# Side-chain replacements in a minibinder against a response regulatory domain

The surface this minibinder is modelled to cover is a hydrophobic stretch of helix, bordered by loops and charged side chains. It belongs to the target, a response regulatory domain-containing protein from Pseudomonadota.

Target sequence: MRVLIVEDEFLIAKLLEDVVENGGHEAIGPVSTVEQALAYAPRTDIALVDLNLSDGNSGQLLARRLIDRFGIDVIFVTGDPTSVQQGFDGALAVVNKPFRDEEITGALTLALDKRSRSVARRVAP

Starting binder, 82 residues: SRREWREMPEELKREIARELLDIFFEVYGNPPSLYEKAFRELMSFNNLEMFRLFRLIYNRVKDRDEEKKRRLLRVYYDFVNN

The predicted pose of the binder on its target:
């Protein structure tokens, strides 16, 4: 999958990129702003989105746009999940920082399994 | 781990962090303007994030740059023996 990384912490973004690529996916970005993320949206299958970007709480607004306008699956990767602890409609998962590799690769596998089941249902009937 | 990066003496952390970031910036060619931001990030890492950063750099240099590999392993030795 083409995985967009939206993260404003430089070293963390590099670590996420490494985990994504080692999982057999293509890392896109990393980018640190809503505008940069939206520019990549047409080429994105799934996004890893930090809720606390440097321009405030724009991670939720970005996720809403990615899900609703582009049909992109979203996984939140954040040190403060408070704003999504009751759920975020259309998001696949929330991964807390500090993260383990398995949490990221596990969430990406969940996304692949979901996409594979959706494709299989459309083809079979 | 018995000793966490966050529990290390501050001056030792700064020396390890500087050495590690020097190698990282040499390997990836990052703009020098990012150095202070990266340093502050690194100082707040936990052990898992530290191990991942060492692994990232090691995999980049292990078959390409023997000198940087040896430098990295020396820094890693200091990290794990404290």
């Amino acid at each position: 999958m083409r995985v967009l990384i939206v993260e404003d912490e430089f070293l963390i973004a590099k670590l996420l990129e490494d985990v994504v690529e080692n999982g057999g996916h293509e890392a896109i970005g990393p980018v640190s702003t809503v505008e940069q993320a939206l520019a990549y949206a047409p080429r994105t299958d799934i996004a890893l989105v930090d809720l606390n970007l440097s321009d405030g709480n724009s991670g939720q607004l970005l996720a809403r746009r990615l899900i609703d306008r582009f049909g992109i699956d979203v996984i939140f990767v954040t040190g403060d999940p408070t704003s999504v602890q009751q759920g975020f409609d259309g998001a696949l998962a929330v991964v807390n920082k500090p993260f383990r590799d398995e949490e990221i690769t596990g969430a990406l596998t969940l996304a692949l399994d979901k996409r594979s089941r959706s494709v299989a249902r459309r083809v079979a009937p | 781990s018995r000793r966490e990066w966050r529990e290390m003496p501050e001056e030792l952390k700064r020396e390890i962090a500087r050495e590690l970031l020097d190698i990282f910036f040499e390997v990836y060619g990052n703009p020098p303007s990012l150095y202070e931001k990266a340093f502050r990030e690194l100082m707040s890492f936990n052990n898992l994030e530290m191990f991942r950063l060492f692994r990232l750099i090691y995999n980049r240099v292990k078959d390409r740059d023997e000198e940087k590999k040896r430098r990295l392993l020396r820094v890693y030795y200091d990290f794990v023996n404290n």

On the target, helices supply F10, L11, I12, K14, L15, D18 and D101, while loops supply D8, E9, P98, F99 and R100. All structures and binding changes here are a computational model's predictions, not observations.

Each step makes one or more replacements in the incumbent, the best binder so far, and is judged against it. The starting binder has no reliable placement on the target, so its contacts are unknown.

## R55L

Q: What happens when R55, in the binder's third helix, becomes leucine?

A: Predicted affinity stays about level, and the incumbent remains. The binder's placement is still uncertain, with no contacts to interpret.

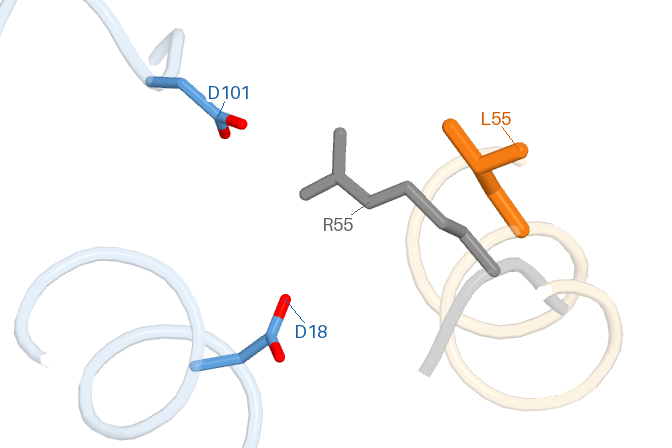
R55L with target D18 and D101, showing the old side chain in gray, the new one in orange and target residues in blue. The close-ups each come from a single predicted structure, whose polar contacts are dashed; a bond that most other predictions lack is treated as absent in the text.

## L42V/R52W

Q: What if binder L42 in helix 2 shrinks to valine while R52 in helix 3 becomes tryptophan?

A: The calculation disfavors the pair. It yields no dependable complex, and this step alone cannot separate the two effects.

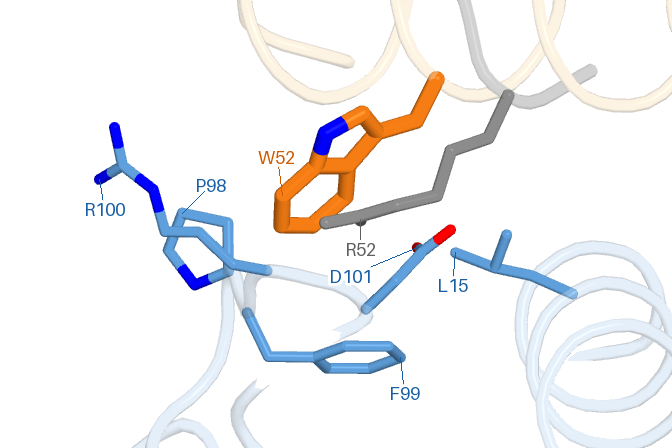
R52W with target L15, P98, F99, R100 and D101.

## E41G/F45I

Q: How does the binder fare with glycine for E41 in helix 2 and isoleucine for the loop residue F45?

A: It is predicted to bind worse, and its position stays unresolved. Glycine may loosen the helix, though either replacement could be responsible.

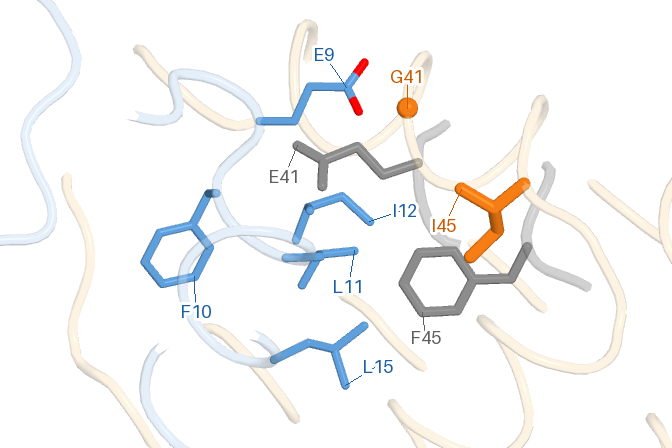
E41G/F45I with target E9, F10, L11, I12 and L15.

## F24E

Q: What follows from putting glutamate in place of F24 in the binder's first helix?

A: Predicted affinity falls. No trustworthy contacts explain this, but a charge may be poorly suited to a position that held a hydrophobic ring.

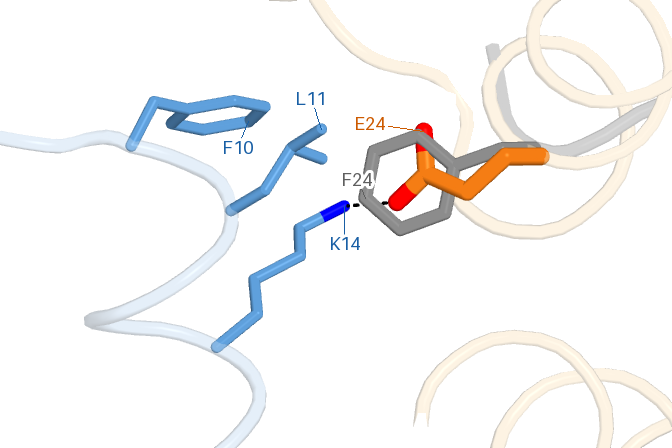
F24E with target F10, L11 and K14.

## A38L/E41D

Q: Within binder helix 2, what if A38 grows to leucine and E41 shortens to aspartate?

A: By the model, this variant is less likely to bind. The charge is preserved, so size or helix stability may matter, but there is no firm interface to check.

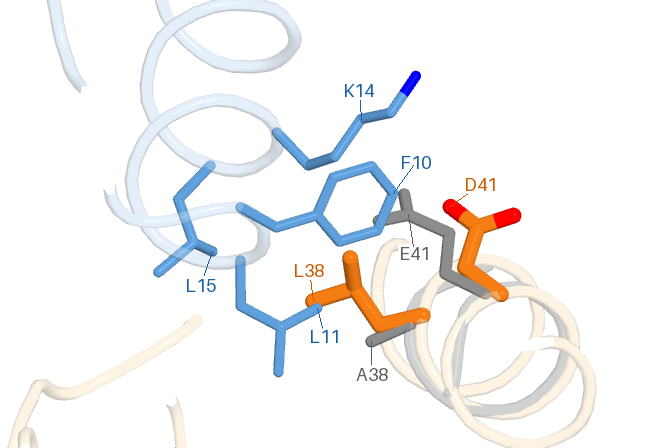
A38L/E41D with target F10, L11, K14 and L15, the old binder overlaid on the new pose.

## L42Y

Q: How does tyrosine compare with L42 in binder helix 2?

A: It is disfavored by the calculation. The bulkier, more polar side chain may fit poorly, although the complex is too uncertain to show it.

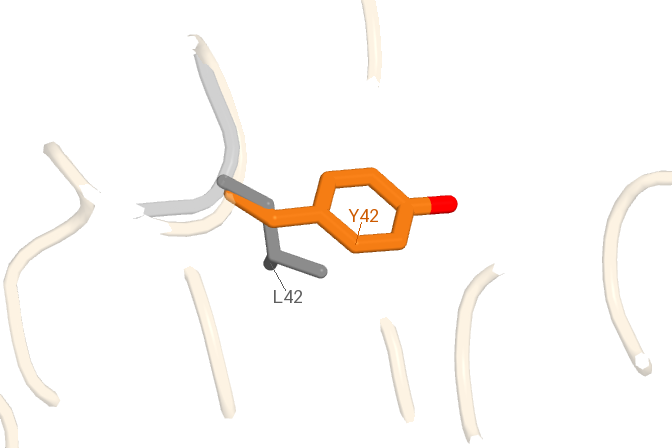
L42Y, the old binder overlaid on the new pose, with no target residue near enough to draw.

## A38F

Q: What does phenylalanine do in place of the binder's small helix 2 residue A38?

A: The design is predicted to bind worse and finds no clear seat on the target. Limited room at this position would fit both this result and A38L/E41D.

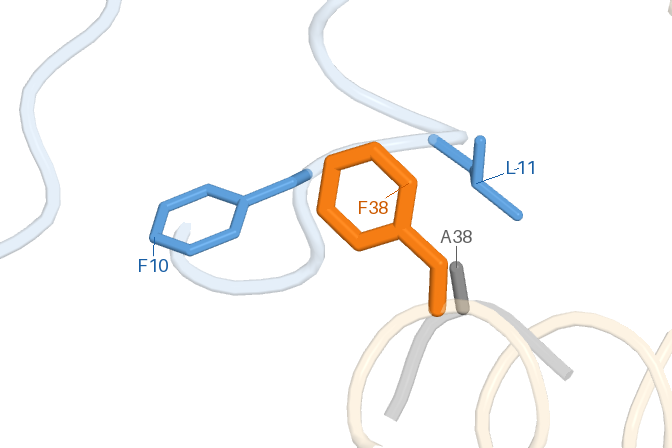
A38F with target F10 and L11.

## L42R

Q: What if binder L42 gives way to positively charged arginine?

A: Binding becomes less likely, by the model. Contacts remain unknown, but arginine, like tyrosine, may be too large or too polar here.

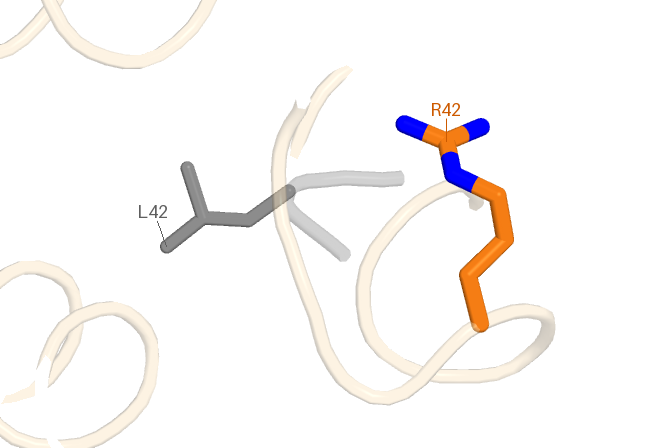
L42R, the old binder overlaid on the new pose, with no target residue within drawing range.

## L42V

Q: How does valine at binder position 42 fare on its own?

A: Predicted affinity falls, again without a settled complex. Smaller, aromatic and charged substitutes all trail leucine, which suggests that both its shape and its hydrophobicity count.

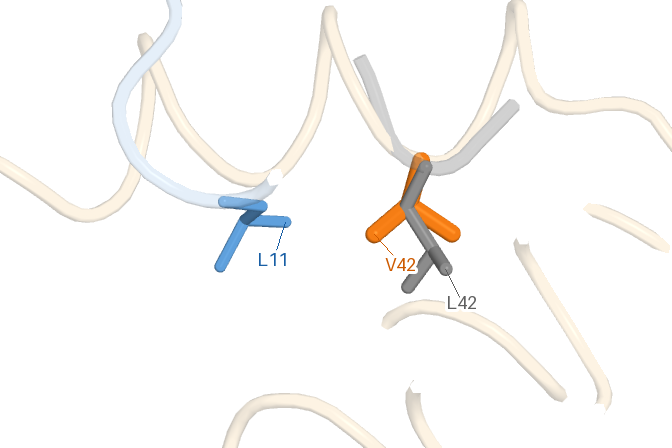
L42V with target L11.

## R52F

Q: What comes of exchanging R52 in binder helix 3 for phenylalanine?

A: The calculation disfavors it, with no reliable contacts to say why. A poor fit for aromatic rings here would also agree with L42V/R52W.

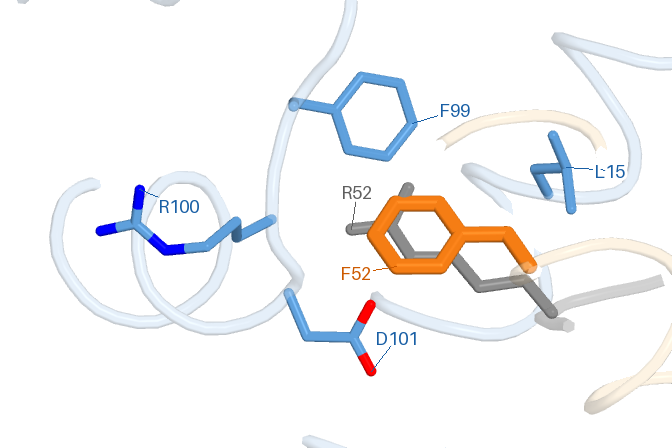
R52F with target L15, F99, R100 and D101.

## R55Y

Q: One helical turn along, what if binder R55 becomes tyrosine?

A: The variant is predicted to bind about as well as the incumbent, so arginine stays. As with leucine, the position seems tolerant, at least in a binder whose placement is undefined.

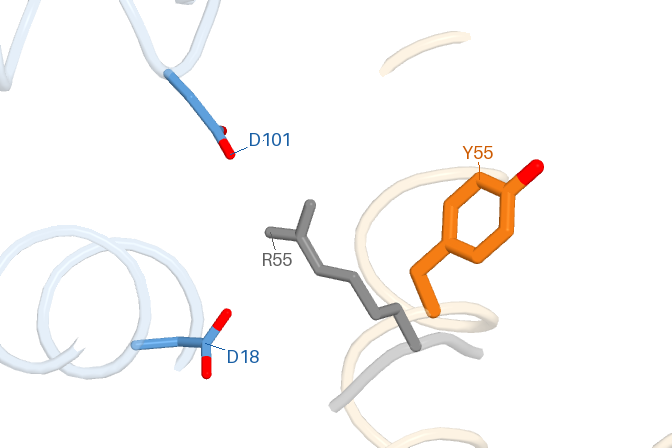
R55Y with target D18 and D101.

## F45R

Q: How does the model respond to arginine in place of the binder's loop residue F45?

A: It rates the design less likely to bind. No interface can be assigned, though losing a hydrophobic ring is a plausible cost.

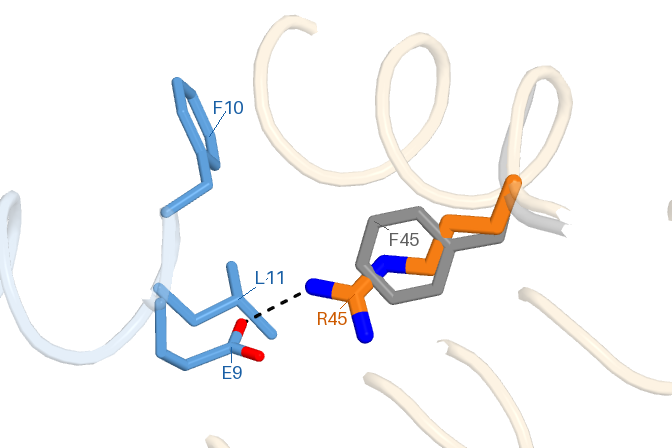
F45R with target E9, F10 and L11, the old binder overlaid on the new pose.

## N30E

Q: What if N30, in the loop between binder helices 1 and 2, becomes glutamate?

A: Predicted affinity rises, and this variant becomes the incumbent. The binder now has a defined position, with E30 resting against target F10 and forming a salt bridge with target K14. Glutamate is longer than asparagine and negatively charged, so it probably helps locate the binder by pairing with the lysine.

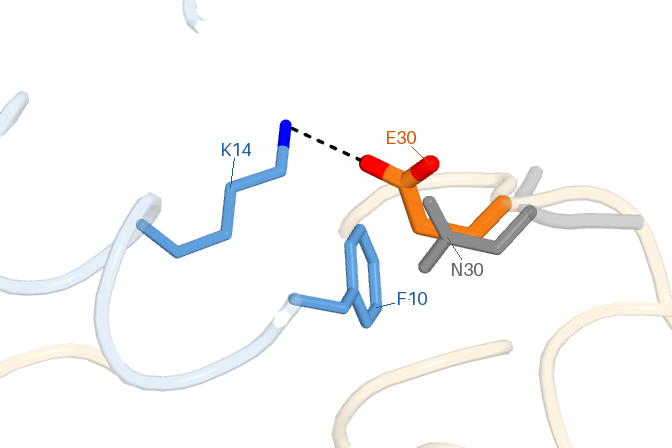
N30E with target F10 and K14.

## R52Q

Q: In the new incumbent, binder R52 lies against target L15 and F99 and forms a salt bridge with target D101. What does glutamine do there?

A: The design is predicted to bind far better, and R52Q is carried forward with N30E. Q52 still touches target L15, and it hydrogen-bonds to target D101 and the backbone of target F99. Elsewhere, binder F25 gains contact with target F10, and binder L53 with target L15. The shorter, neutral amide may let the surfaces settle together, outweighing the lost salt bridge.

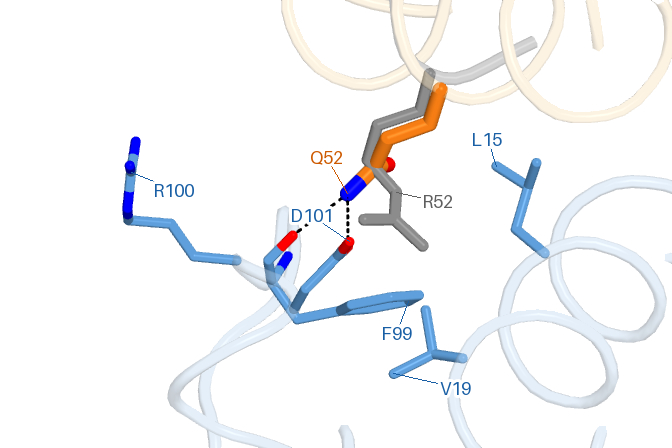
R52Q with target L15, V19, F99, R100 and D101.

## A38L/F45H

Q: Binder A38 touches target F10 and L11, while binder F45 covers target L11, I12 and L15. What if they become leucine and histidine, respectively?

A: Predicted affinity falls sharply, and the binder loses its defined placement. Leucine may crowd a tight spot, and histidine may be too polar for the hydrophobic patch, but their shares cannot be separated.

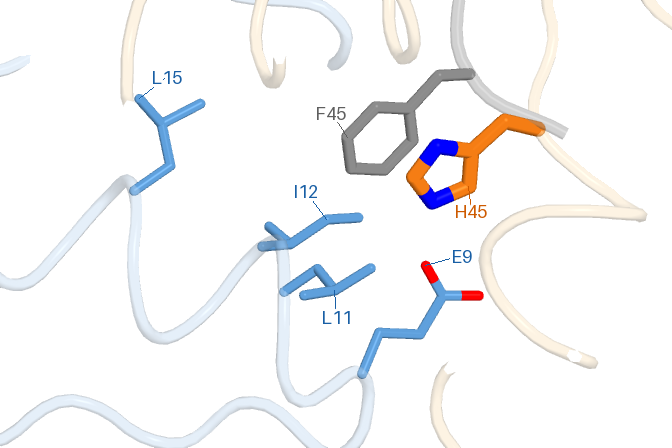
F45H with target E9, L11, I12 and L15.

## F24D

Q: Binder F24 sits against target F10, L11 and K14. How does aspartate compare?

A: It is strongly disfavored by the calculation, which can no longer place the binder reliably. Both acids tried here do worse than phenylalanine, probably because they remove nonpolar contact and bring a charge to a hydrophobic surface.

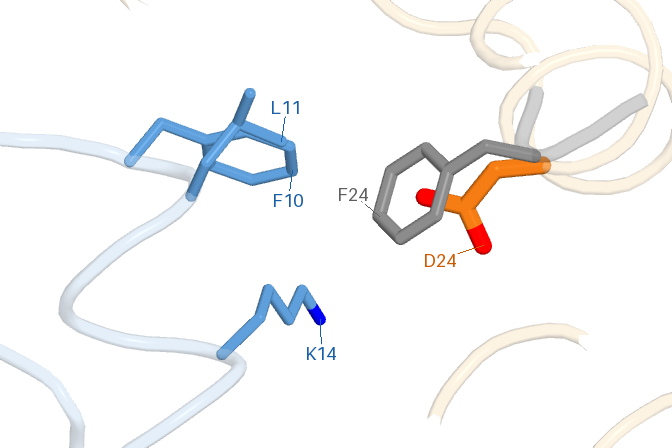
F24D with target F10, L11 and K14.

## N46S/L56M

Q: The binder's loop residue N46 touches target P98, and its helix 3 residue L56 touches target D18. What happens with serine at 46 and methionine at 56?

A: By the model, the design is far more likely to bind, and it becomes the incumbent. S46 keeps the contact with target P98, M56 spans target K14, L15 and D18, and binder L42 now meets target L11. Methionine's flexible reach may help it follow the target helix, although neither replacement is tested alone and serine may contribute too.

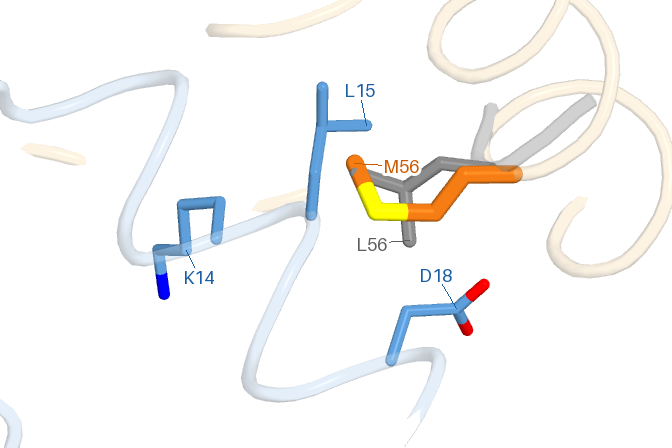
L56M with target K14, L15 and D18.

## F25A

Q: F25, in binder helix 1, leans on target F10. What is the effect of alanine?

A: The variant is predicted to bind far worse. A25 makes no lasting contact with the target, and binder A38 also loses touch with target F10. The ring at 25 seems to help hold together the cluster around that target side chain.

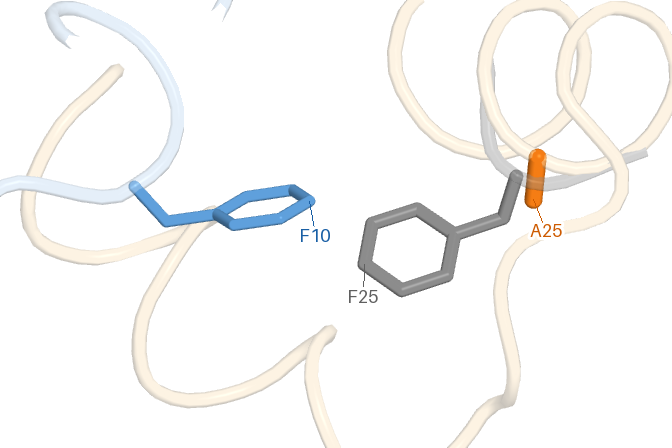
F25A with target F10.

## L34Q/F45A

Q: Binder L34, in helix 2, contacts target F10, and binder F45 contacts target L11, I12 and L15. What if they become glutamine and alanine, respectively?

A: The calculation heavily disfavors the pair. Q34 still reaches target F10, but A45 has no consistent partner on the target, and binder M56 loses target K14. The missing ring is a likely cause, though added polarity at 34 may also cost something.

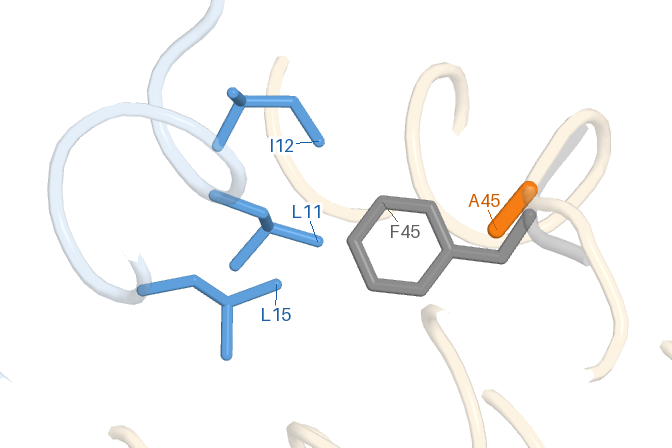
F45A with target L11, I12 and L15.

## N30E/N46S/R52Q/L56M

The best design of the series carries these four replacements and is predicted to bind far better than the start, with a confidently modelled interface.

Final sequence: SRREWREMPEELKREIARELLDIFFEVYGEPPSLYEKAFRELMSFSNLEMFQLFRMIYNRVKDRDEEKKRRLLRVYYDFVNN

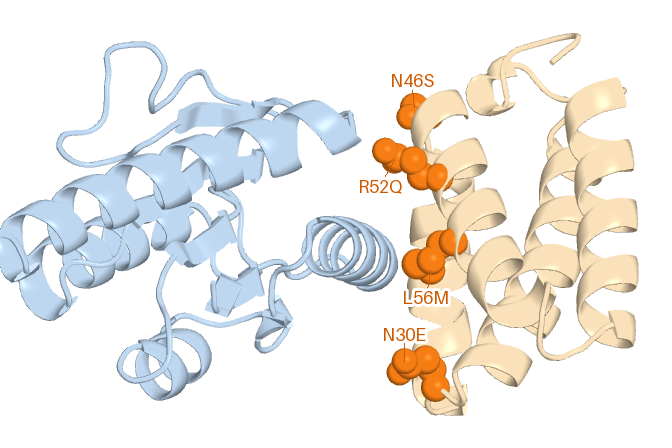
The whole final complex, with the target in pale blue, the binder in pale orange and side chains that differ from the start as orange spheres.

The predictions favor a binder that covers target F10, L11, I12 and L15 with hydrophobic side chains. Phenylalanines at binder positions 24, 25 and 45 are central, each backed by a single replacement that lowers predicted affinity. A small residue at 38 and leucine at 42 are preferred, while binder L21, L34, L53 and M56 extend the nonpolar cover.

Around that core, the model favors an acid at binder position 30 facing target K14, and glutamine at 52 to hydrogen-bond with target D101 and the target's F99 backbone. Binder S46 and M56 are favored as a pair. Binder K37 and E41 hydrogen-bond to the target backbone, though their individual value is untested. Binder R55 forms a salt bridge with target D101, yet replacing it in the starting design makes little difference.

The predictions argue against charges at binder positions 24, 42 and 45, trimming the ring at 25, bulk at 38 and aromatics at 52. They favor a closely fitted hydrophobic center, edged by polar side chains of the length needed to meet their partners.